Designing a minibinder against the Tn7 transposition protein TnsB

A phenylalanine on a helix of TnsB, a bacterial protein of transposon Tn7, offered an aromatic ring amid a site rich in charged side chains. A 70-residue minibinder laid its strands across this surface. All structures and outcomes described here were predicted by computer, and none was measured in an experiment.

Target sequence: MFRINEVLKYEGRLFRVLSLLGEQLVWIDLESPKPFPALILRNDLIQSIEDETLFRAEDPHSELAFKNPKPGSSAQIKRDTNYAFVQETLDKLEYFDRKELTARINEVVSSGKVSKPQLYKLLRRYWQRGQTPNALLPDYKHSGGKEKKRVANGKKLGRPREFMRSGFTLSDH

Starting binder sequence: SEFEDIELLYSFTFKNNGNKQYFFKAKYRGKEQKVSYFESASDPSESYLKNRDSDGRYVYRDISLEELLQ

Backbone model:
Amino acid sequence: MFRINEVLKYEGRLFRVLSLLGEQLVWIDLESPKPFPALILRNDLIQSIEDETLFRAEDPHSELAFKNPKPGSSAQIKRDTNYAFVQETLDKLEYFDRKELTARINEVVSSGKVSKPQLYKLLRRYWQRGQTPNALLPDYKHSGGKEKKRVANGKKLGRPREFMRSGFTLSDH
Amino acid sequence: SEFEDIELLYSFTFKNNGNKQYFFKAKYRGKEQKVSYFESASDPSESYLKNRDSDGRYVYRDISLEELLQ
């Protein structure tokens, strides 16, 4: 069974499951510099489990959701401000409708409180980093330094065969 | 449940669909860890507990929130 917010490794690349939609799911590439949520058929992913090209993987952002910024701190204020833009953009939005997303982004940007490039950046961070408010905490490591990819090794940190042994079946859908 | 000393750190509701996520600290087999619970508003079978097992790997468990807290 696929789980919302889990991280999968597909053909050597990491993806996050964003939503489950009957015969389809929505996921996003964690390694793309400008990703967008994509639809994929569940049956294609189930086949990839059987072919051993899809595995459950360690979430490179797993600790982020558990951070607790100090109440009233600049980090908390920044997180909450950024999250409000993301919530306004995504409220009642279908993840897969590019036209609707674009229209909503333009509407939010029209207020003058956030630029279009910035809003796209916030949305990508939100989706890639686990769809919690903490995805939008200030990222001091990325602002000041080289990227040390905590997950750059791509090694399977979890059981690579969990899908094949855990009882994932089409009947769970 | 197999979890002791459960402390809720925070929770939130996804605005667009009513799903909820809970973040806890808890003891599992005598060791403290961070665990999360995803609660589906539309399909209880999509709800799950995520924790780390003894070898440090993530496990997705189909227990209920009530079962976790007991």

Each variant was made by mutating the incumbent, the best binder so far. The first was Phe14Gln/Tyr60Arg/Asp62Trp. Phe14 had rested on target Gln131, Tyr60 on target Arg3, Glu6 and Arg56, and Asp62 had formed a salt bridge with that same Arg3. The modelled interaction got weaker. Gln14 only grazed the target, Arg60 kept just target Arg3, and Trp62 lay against target Met1 and Arg3. Removing an acid while adding a positive charge beside an arginine was probably unfavorable.

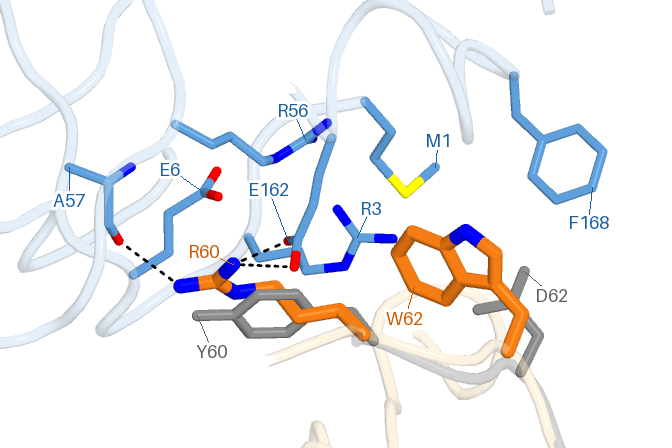
Tyr60Arg and Asp62Trp with target Met1, Arg3, Glu6 and Arg56, showing old side chains in gray, new ones in orange and target residues in blue. These views use one predicted model apiece and draw its polar contacts as dashes; the discussion ignores those that don't recur across predictions.

In Leu9Glu/Phe24Ile/Arg57Ala, the leucine and phenylalanine had brushed the target's helical phenylalanine, Phe66, while the arginine had no regular partner. The mutations were predicted to diminish binding. The binder shifted, positions 9 and 24 lost contact, Ala57 skimmed target Glu58, and binder Lys34 lost its salt bridge to target Glu63. Even light hydrophobic contacts may have helped seat the sheet.

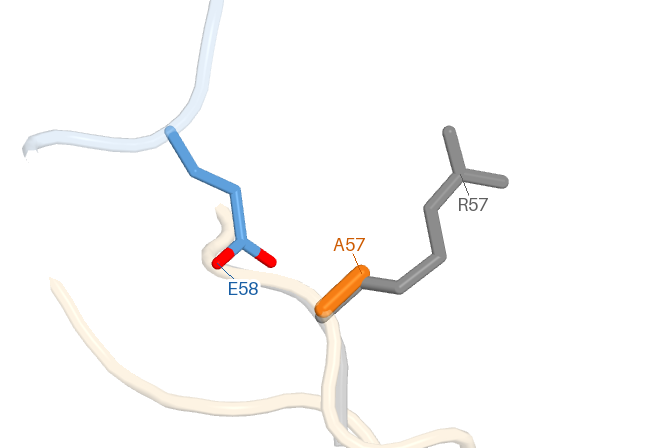
Arg57Ala with target Glu58.

Phe24Glu/Tyr60Asp replaced one ring at the fringe of target Phe66 and another lying across target Arg3, Glu6 and Arg56. The modelled interaction became far weaker, and the binder could not be placed reliably. Two acids presumably could not supply the rings' broad packing surface, and aspartate also tends to destabilize strands.

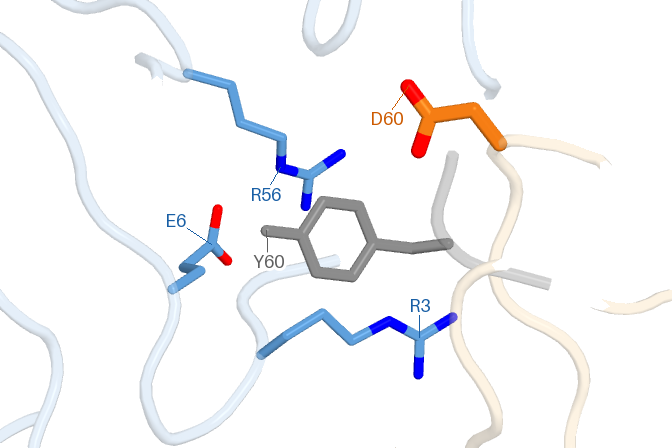
Tyr60Asp with target Arg3, Glu6 and Arg56.

Next came Lys34Glu/Tyr48Asp. Lys34 had paired with target Glu63 and leaned on target Phe66, while Tyr48 had lain against target Arg3 and hydrogen-bonded to the backbone of target Ile4. Predicted binding diminished. Glu34 still touched the phenylalanine, and Asp48 formed a salt bridge with the arginine, which apparently did not repay the lost ion pair, ring and backbone bond.

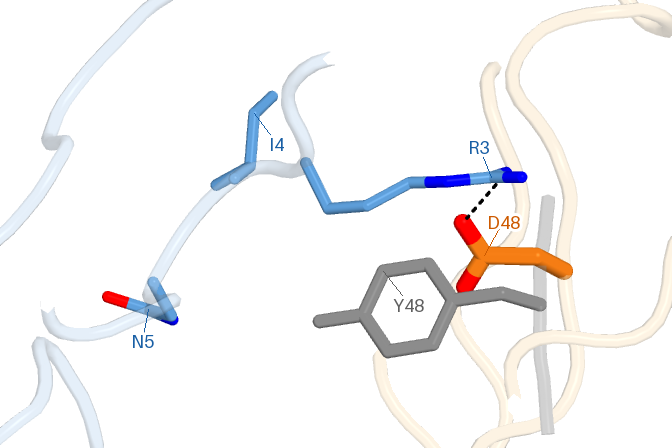
Tyr48Asp with target Arg3, Ile4 and Asn5.

Asn19Lys/Phe23Pro/Lys34Pro altered a faint contact with target Ile4, a ring covering target Ala65 and Phe66, and the partner of target Glu63, respectively. A much weaker modelled interaction resulted. In a shifted pose, Lys19 met target Ile4 and both prolines touched target Phe66, but the salt bridge was gone. Proline lacks the backbone amide hydrogen used in strand pairing, so the sheet probably suffered.

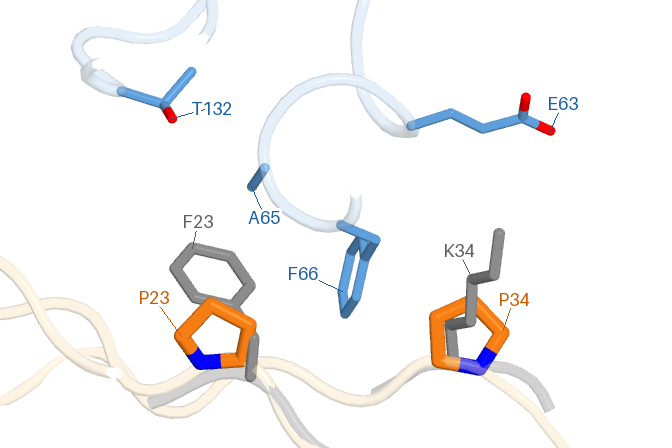
Phe23Pro and Lys34Pro with target Glu63, Ala65, Phe66 and Thr132.

Phe12Glu/Phe23Ala/Arg57Asp changed the ring on target Thr132 and Pro133, the ring on target Ala65 and Phe66, and the unpartnered arginine. This was predicted to diminish binding greatly, and no trustworthy pose emerged. Losing two neighboring hydrophobic contacts was a plausible cause, though the added negative charge could have contributed.

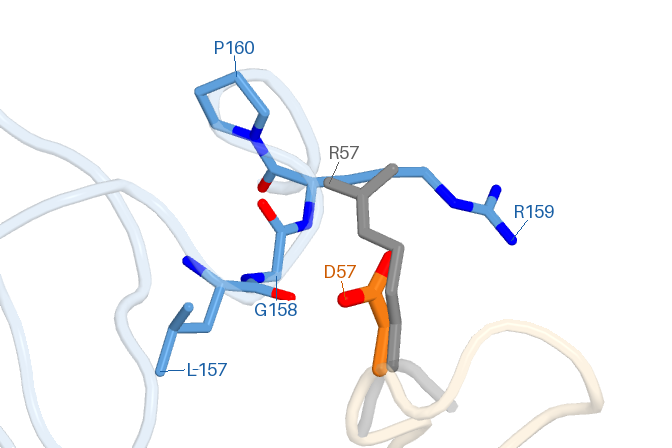
Arg57Asp with target Leu157, Gly158, Arg159 and Pro160.

Phe14Met/Lys34Tyr exchanged the ring on target Gln131 and the lysine that reached target Glu63 and Phe66. The modelled interaction got far stronger, and this variant became the incumbent. Met14 kept target Gln131, while Tyr34 met target Phe66 and Met164, without the salt bridge. As the binder resettled, its Lys15 made a backbone-to-backbone hydrogen bond with target Lys92, its Asn16 reached target Leu90, and its Gln21 bonded to the backbone of target Gln131. Flexible methionine may have eased the fit while tyrosine supplied aromatic packing, but neither was tested alone.

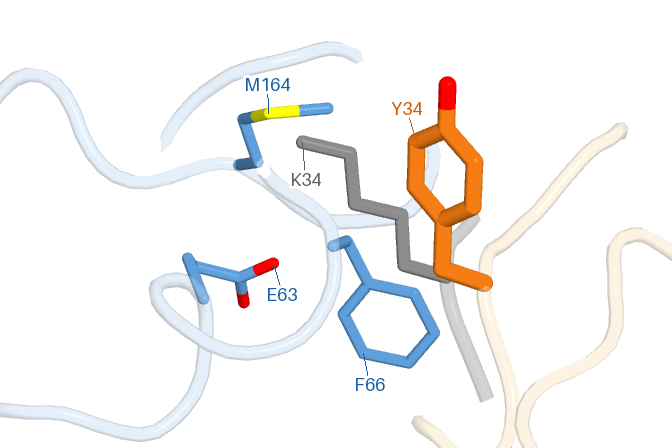
Lys34Tyr with target Glu63, Phe66 and Met164.

On this background came Glu32Thr/Val35Ile/Lys50Arg. Glu32 had no lasting contact, Val35 had grazed target Phe66, and Lys50 had paired with target Asp59. Predicted binding was essentially unchanged, so the incumbent stayed. Each replacement played its predecessor's role, which likely explained the tie.

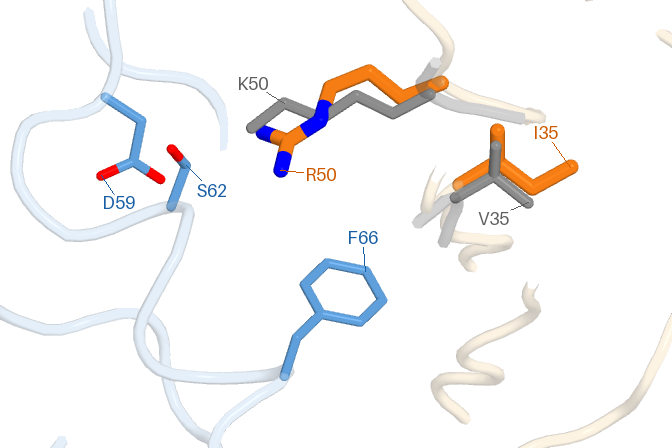
Lys50Arg and Val35Ile with target Asp59, Ser62 and Phe66.

Phe24Tyr/Lys50Arg added a hydroxyl to a ring skimming target Phe66 and again swapped the partner of target Asp59. The modelled interaction held about level, and neither mutation was kept. Both contacts persisted, and the hydroxyl seemed to find nothing on the target to bond with.

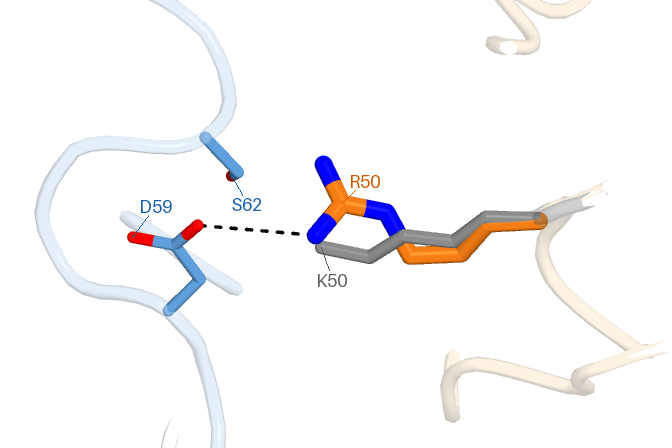
Lys50Arg with target Asp59 and Ser62.

Met14Leu/Tyr48Phe changed the residue on target Gln131 and the tyrosine engaging target Arg3 and Ile4. The pair was predicted to diminish binding. Phe48 stayed on the arginine but had no hydroxyl for the backbone bond. Leu14 only brushed target Tyr83 and Tyr126, the pose moved, and binder Lys15 let go of target Asp91 and Lys92. Either the missing hydroxyl or leucine's shorter, branched shape could have been responsible.

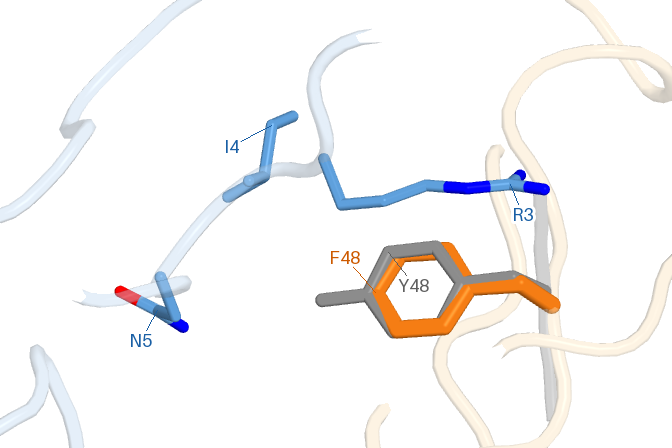
Tyr48Phe with target Arg3, Ile4 and Asn5.

In Phe12Val/Lys50Arg/Tyr58Leu, Phe12 had covered target Thr132 and Pro133, and Lys50 had paired with target Asp59. Tyr58 had rested on target Glu58 and Ser62, hydrogen-bonding to the serine and to target Glu63. The combination was predicted to boost binding and became the incumbent. Val12 kept target Pro133, Leu58 lay on target Glu58 and Asp59, and Arg50 held the salt bridge despite the like charge of target Arg16 nearby. With the pose shifted, binder Gln21 gained hydrogen bonds to target Asn5 and the backbone of target Gly130, and binder Arg52 bonded to target Ser62. Since Lys50Arg had appeared in neutral variants, the smaller side chains were the likelier cause, perhaps by letting the sheet settle.

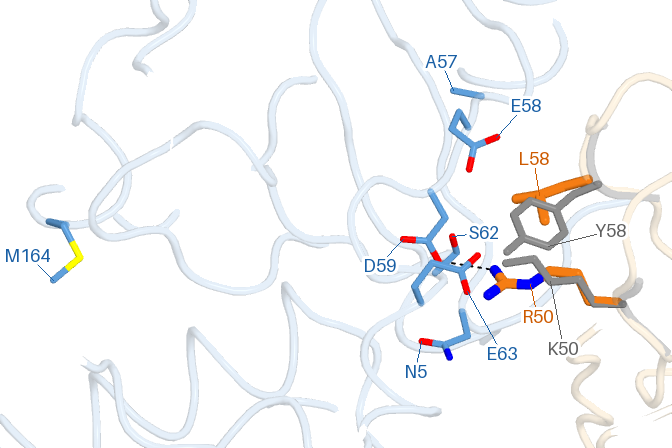
Tyr58Leu and Lys50Arg with target Glu58, Asp59, Ser62 and Glu63.

Asn16Arg/Val35Trp/Tyr48Trp enlarged a loop residue on target Leu90, a valine at the edge of target Phe66, and the tyrosine on target Arg3 and Ile4. The modelled interaction weakened sharply, leaving no dependable pose to inspect. The added bulk may not have fitted, and tryptophan lacked the hydroxyl that had reached the target backbone.

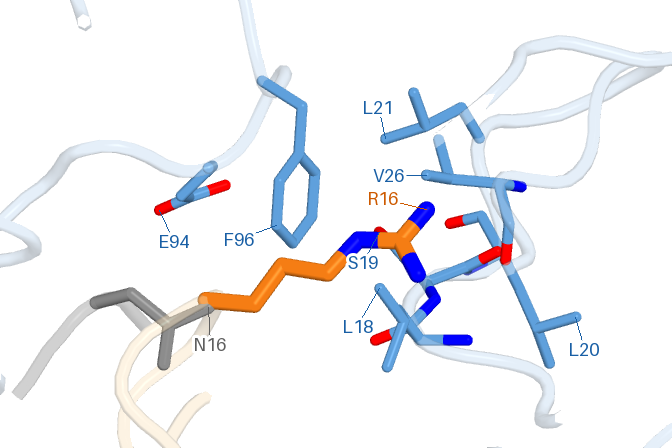
Asn16Arg with target Leu18, Leu20, Glu94 and Phe96.

Tyr10Phe/Met14Phe/Arg50Lys trimmed a tyrosine that touched target Ala65 and bonded to its backbone, and restored the original residues facing target Gln131 and Asp59. Predicted binding fell. All three kept their partners, but Phe10 made no hydrogen bond. Binder Gln21 also lost its bonds to the target backbone, and binder Arg52 its salt bridge to target Glu63. The missing hydroxyl, a stiffer ring at position 14, or both may have loosened this network.

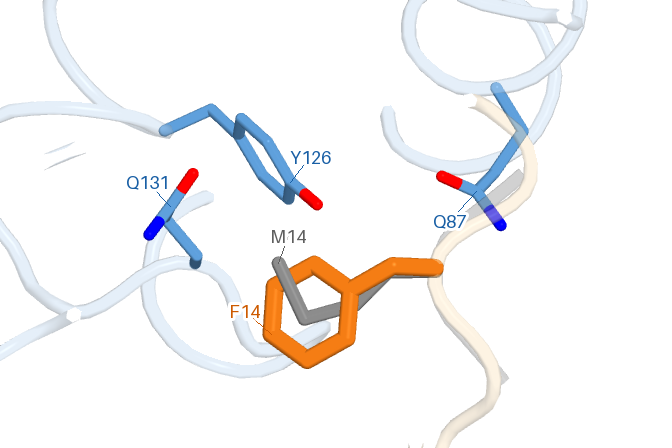
Met14Phe with target Gln87, Tyr126 and Gln131.

Asn16Thr/Tyr34Met replaced residues resting on target Leu90 and Phe66, respectively. The modelled interaction was about as strong as before, and the incumbent remained. Both contacts survived, and Thr16 added a hydrogen bond to the backbone of target Leu93. Methionine's apparent adequacy suggested that position 34 needed nonpolar surface more than a ring as such.

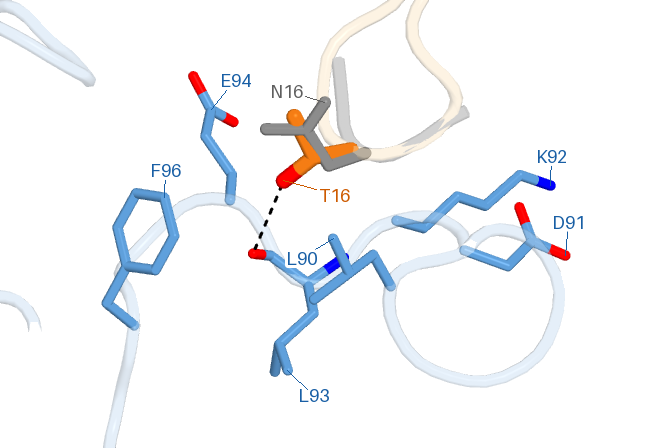
Asn16Thr with target Leu90, Asp91, Lys92 and Leu93.

Phe23Lys/Ser36Lys/Phe38Asp followed. Phe23 had spanned target Ala65, Phe66 and Thr132, Ser36 had just reached target Phe66, and Phe38 had covered target Ile4 and Asn5. The variant was predicted to diminish binding severely and had no credible placement. Burying charges against largely nonpolar patches probably cost too much in lost hydration.

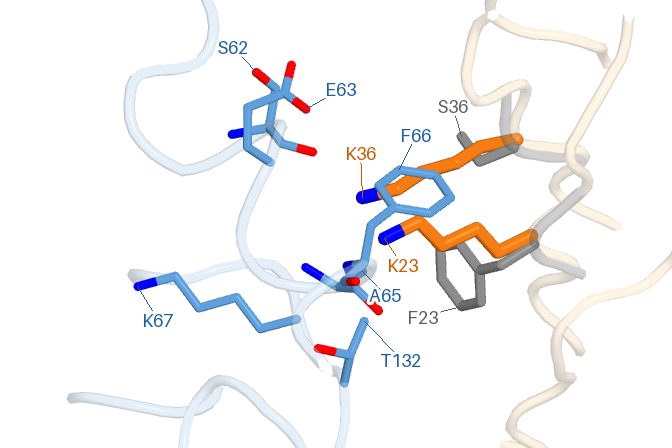
Phe23Lys and Ser36Lys with target Ala65, Phe66 and Thr132.

Asn16Glu/Ser36Ala revisited the contact with target Leu90 and the light touch on target Phe66. Predicted binding hardly moved, and the incumbent was retained. Both contacts remained in a shifted pose, and Glu16 hydrogen-bonded to target Tyr126. Binder Arg50 left target Arg16 and bonded to the backbone of target Ser62. The contacts did not explain why these apparent gains brought no benefit.

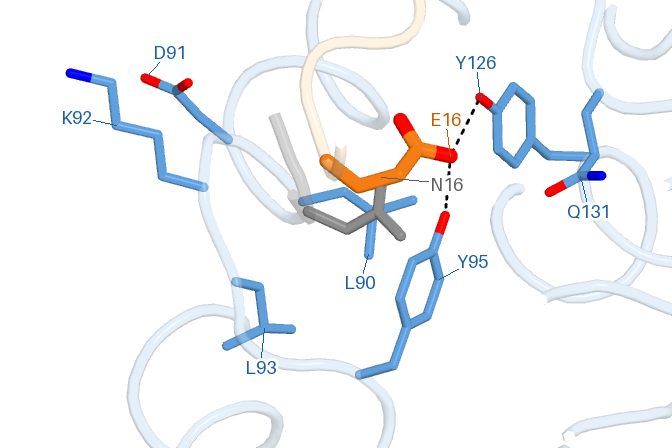
Asn16Glu with target Leu90, Tyr126 and Gln131.

The best design overall therefore carried Phe12Val/Phe14Met/Lys34Tyr/Lys50Arg/Tyr58Leu. Its interface was confidently predicted, and its modelled interaction was far stronger than that of the starting binder.

Final binder sequence: SEFEDIELLYSVTMKNNGNKQYFFKAKYRGKEQYVSYFESASDPSESYLRNRDSDGRLVYRDISLEELLQ

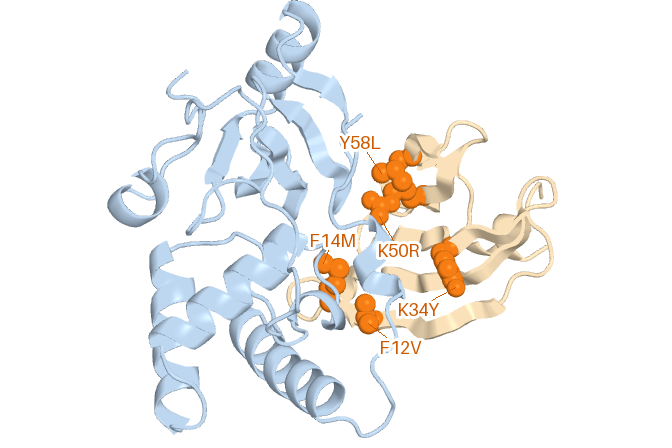
The whole final complex, with the target in pale blue, the binder in pale orange and side chains that differ from the start as orange spheres.

The predictions favored a binder that covered target Ala65 and Phe66 with nonpolar surface, using Phe23 and a tyrosine or methionine at position 34, and that set Phe38 over target Ile4 and Asn5. They favored tyrosines at binder positions 10 and 48 for hydrogen bonds to the target backbone, and Tyr60 and Asp62 around target Arg3. The acidic target stretch of Glu58, Asp59 and Glu63 was met by binder Arg52 and either lysine or arginine at position 50. Flexible Met14 and compact Val12 and Leu58 accompanied the best poses, in which binder Gln21 reached the target backbone, while position 16 accepted asparagine, threonine or glutamate.

Variants fared worse in the predictions when they put prolines in strands, replaced interface rings with charges, removed the bonding hydroxyls or added several bulky residues at once. Because mutations always came in groups, each of these preferences remained an inference.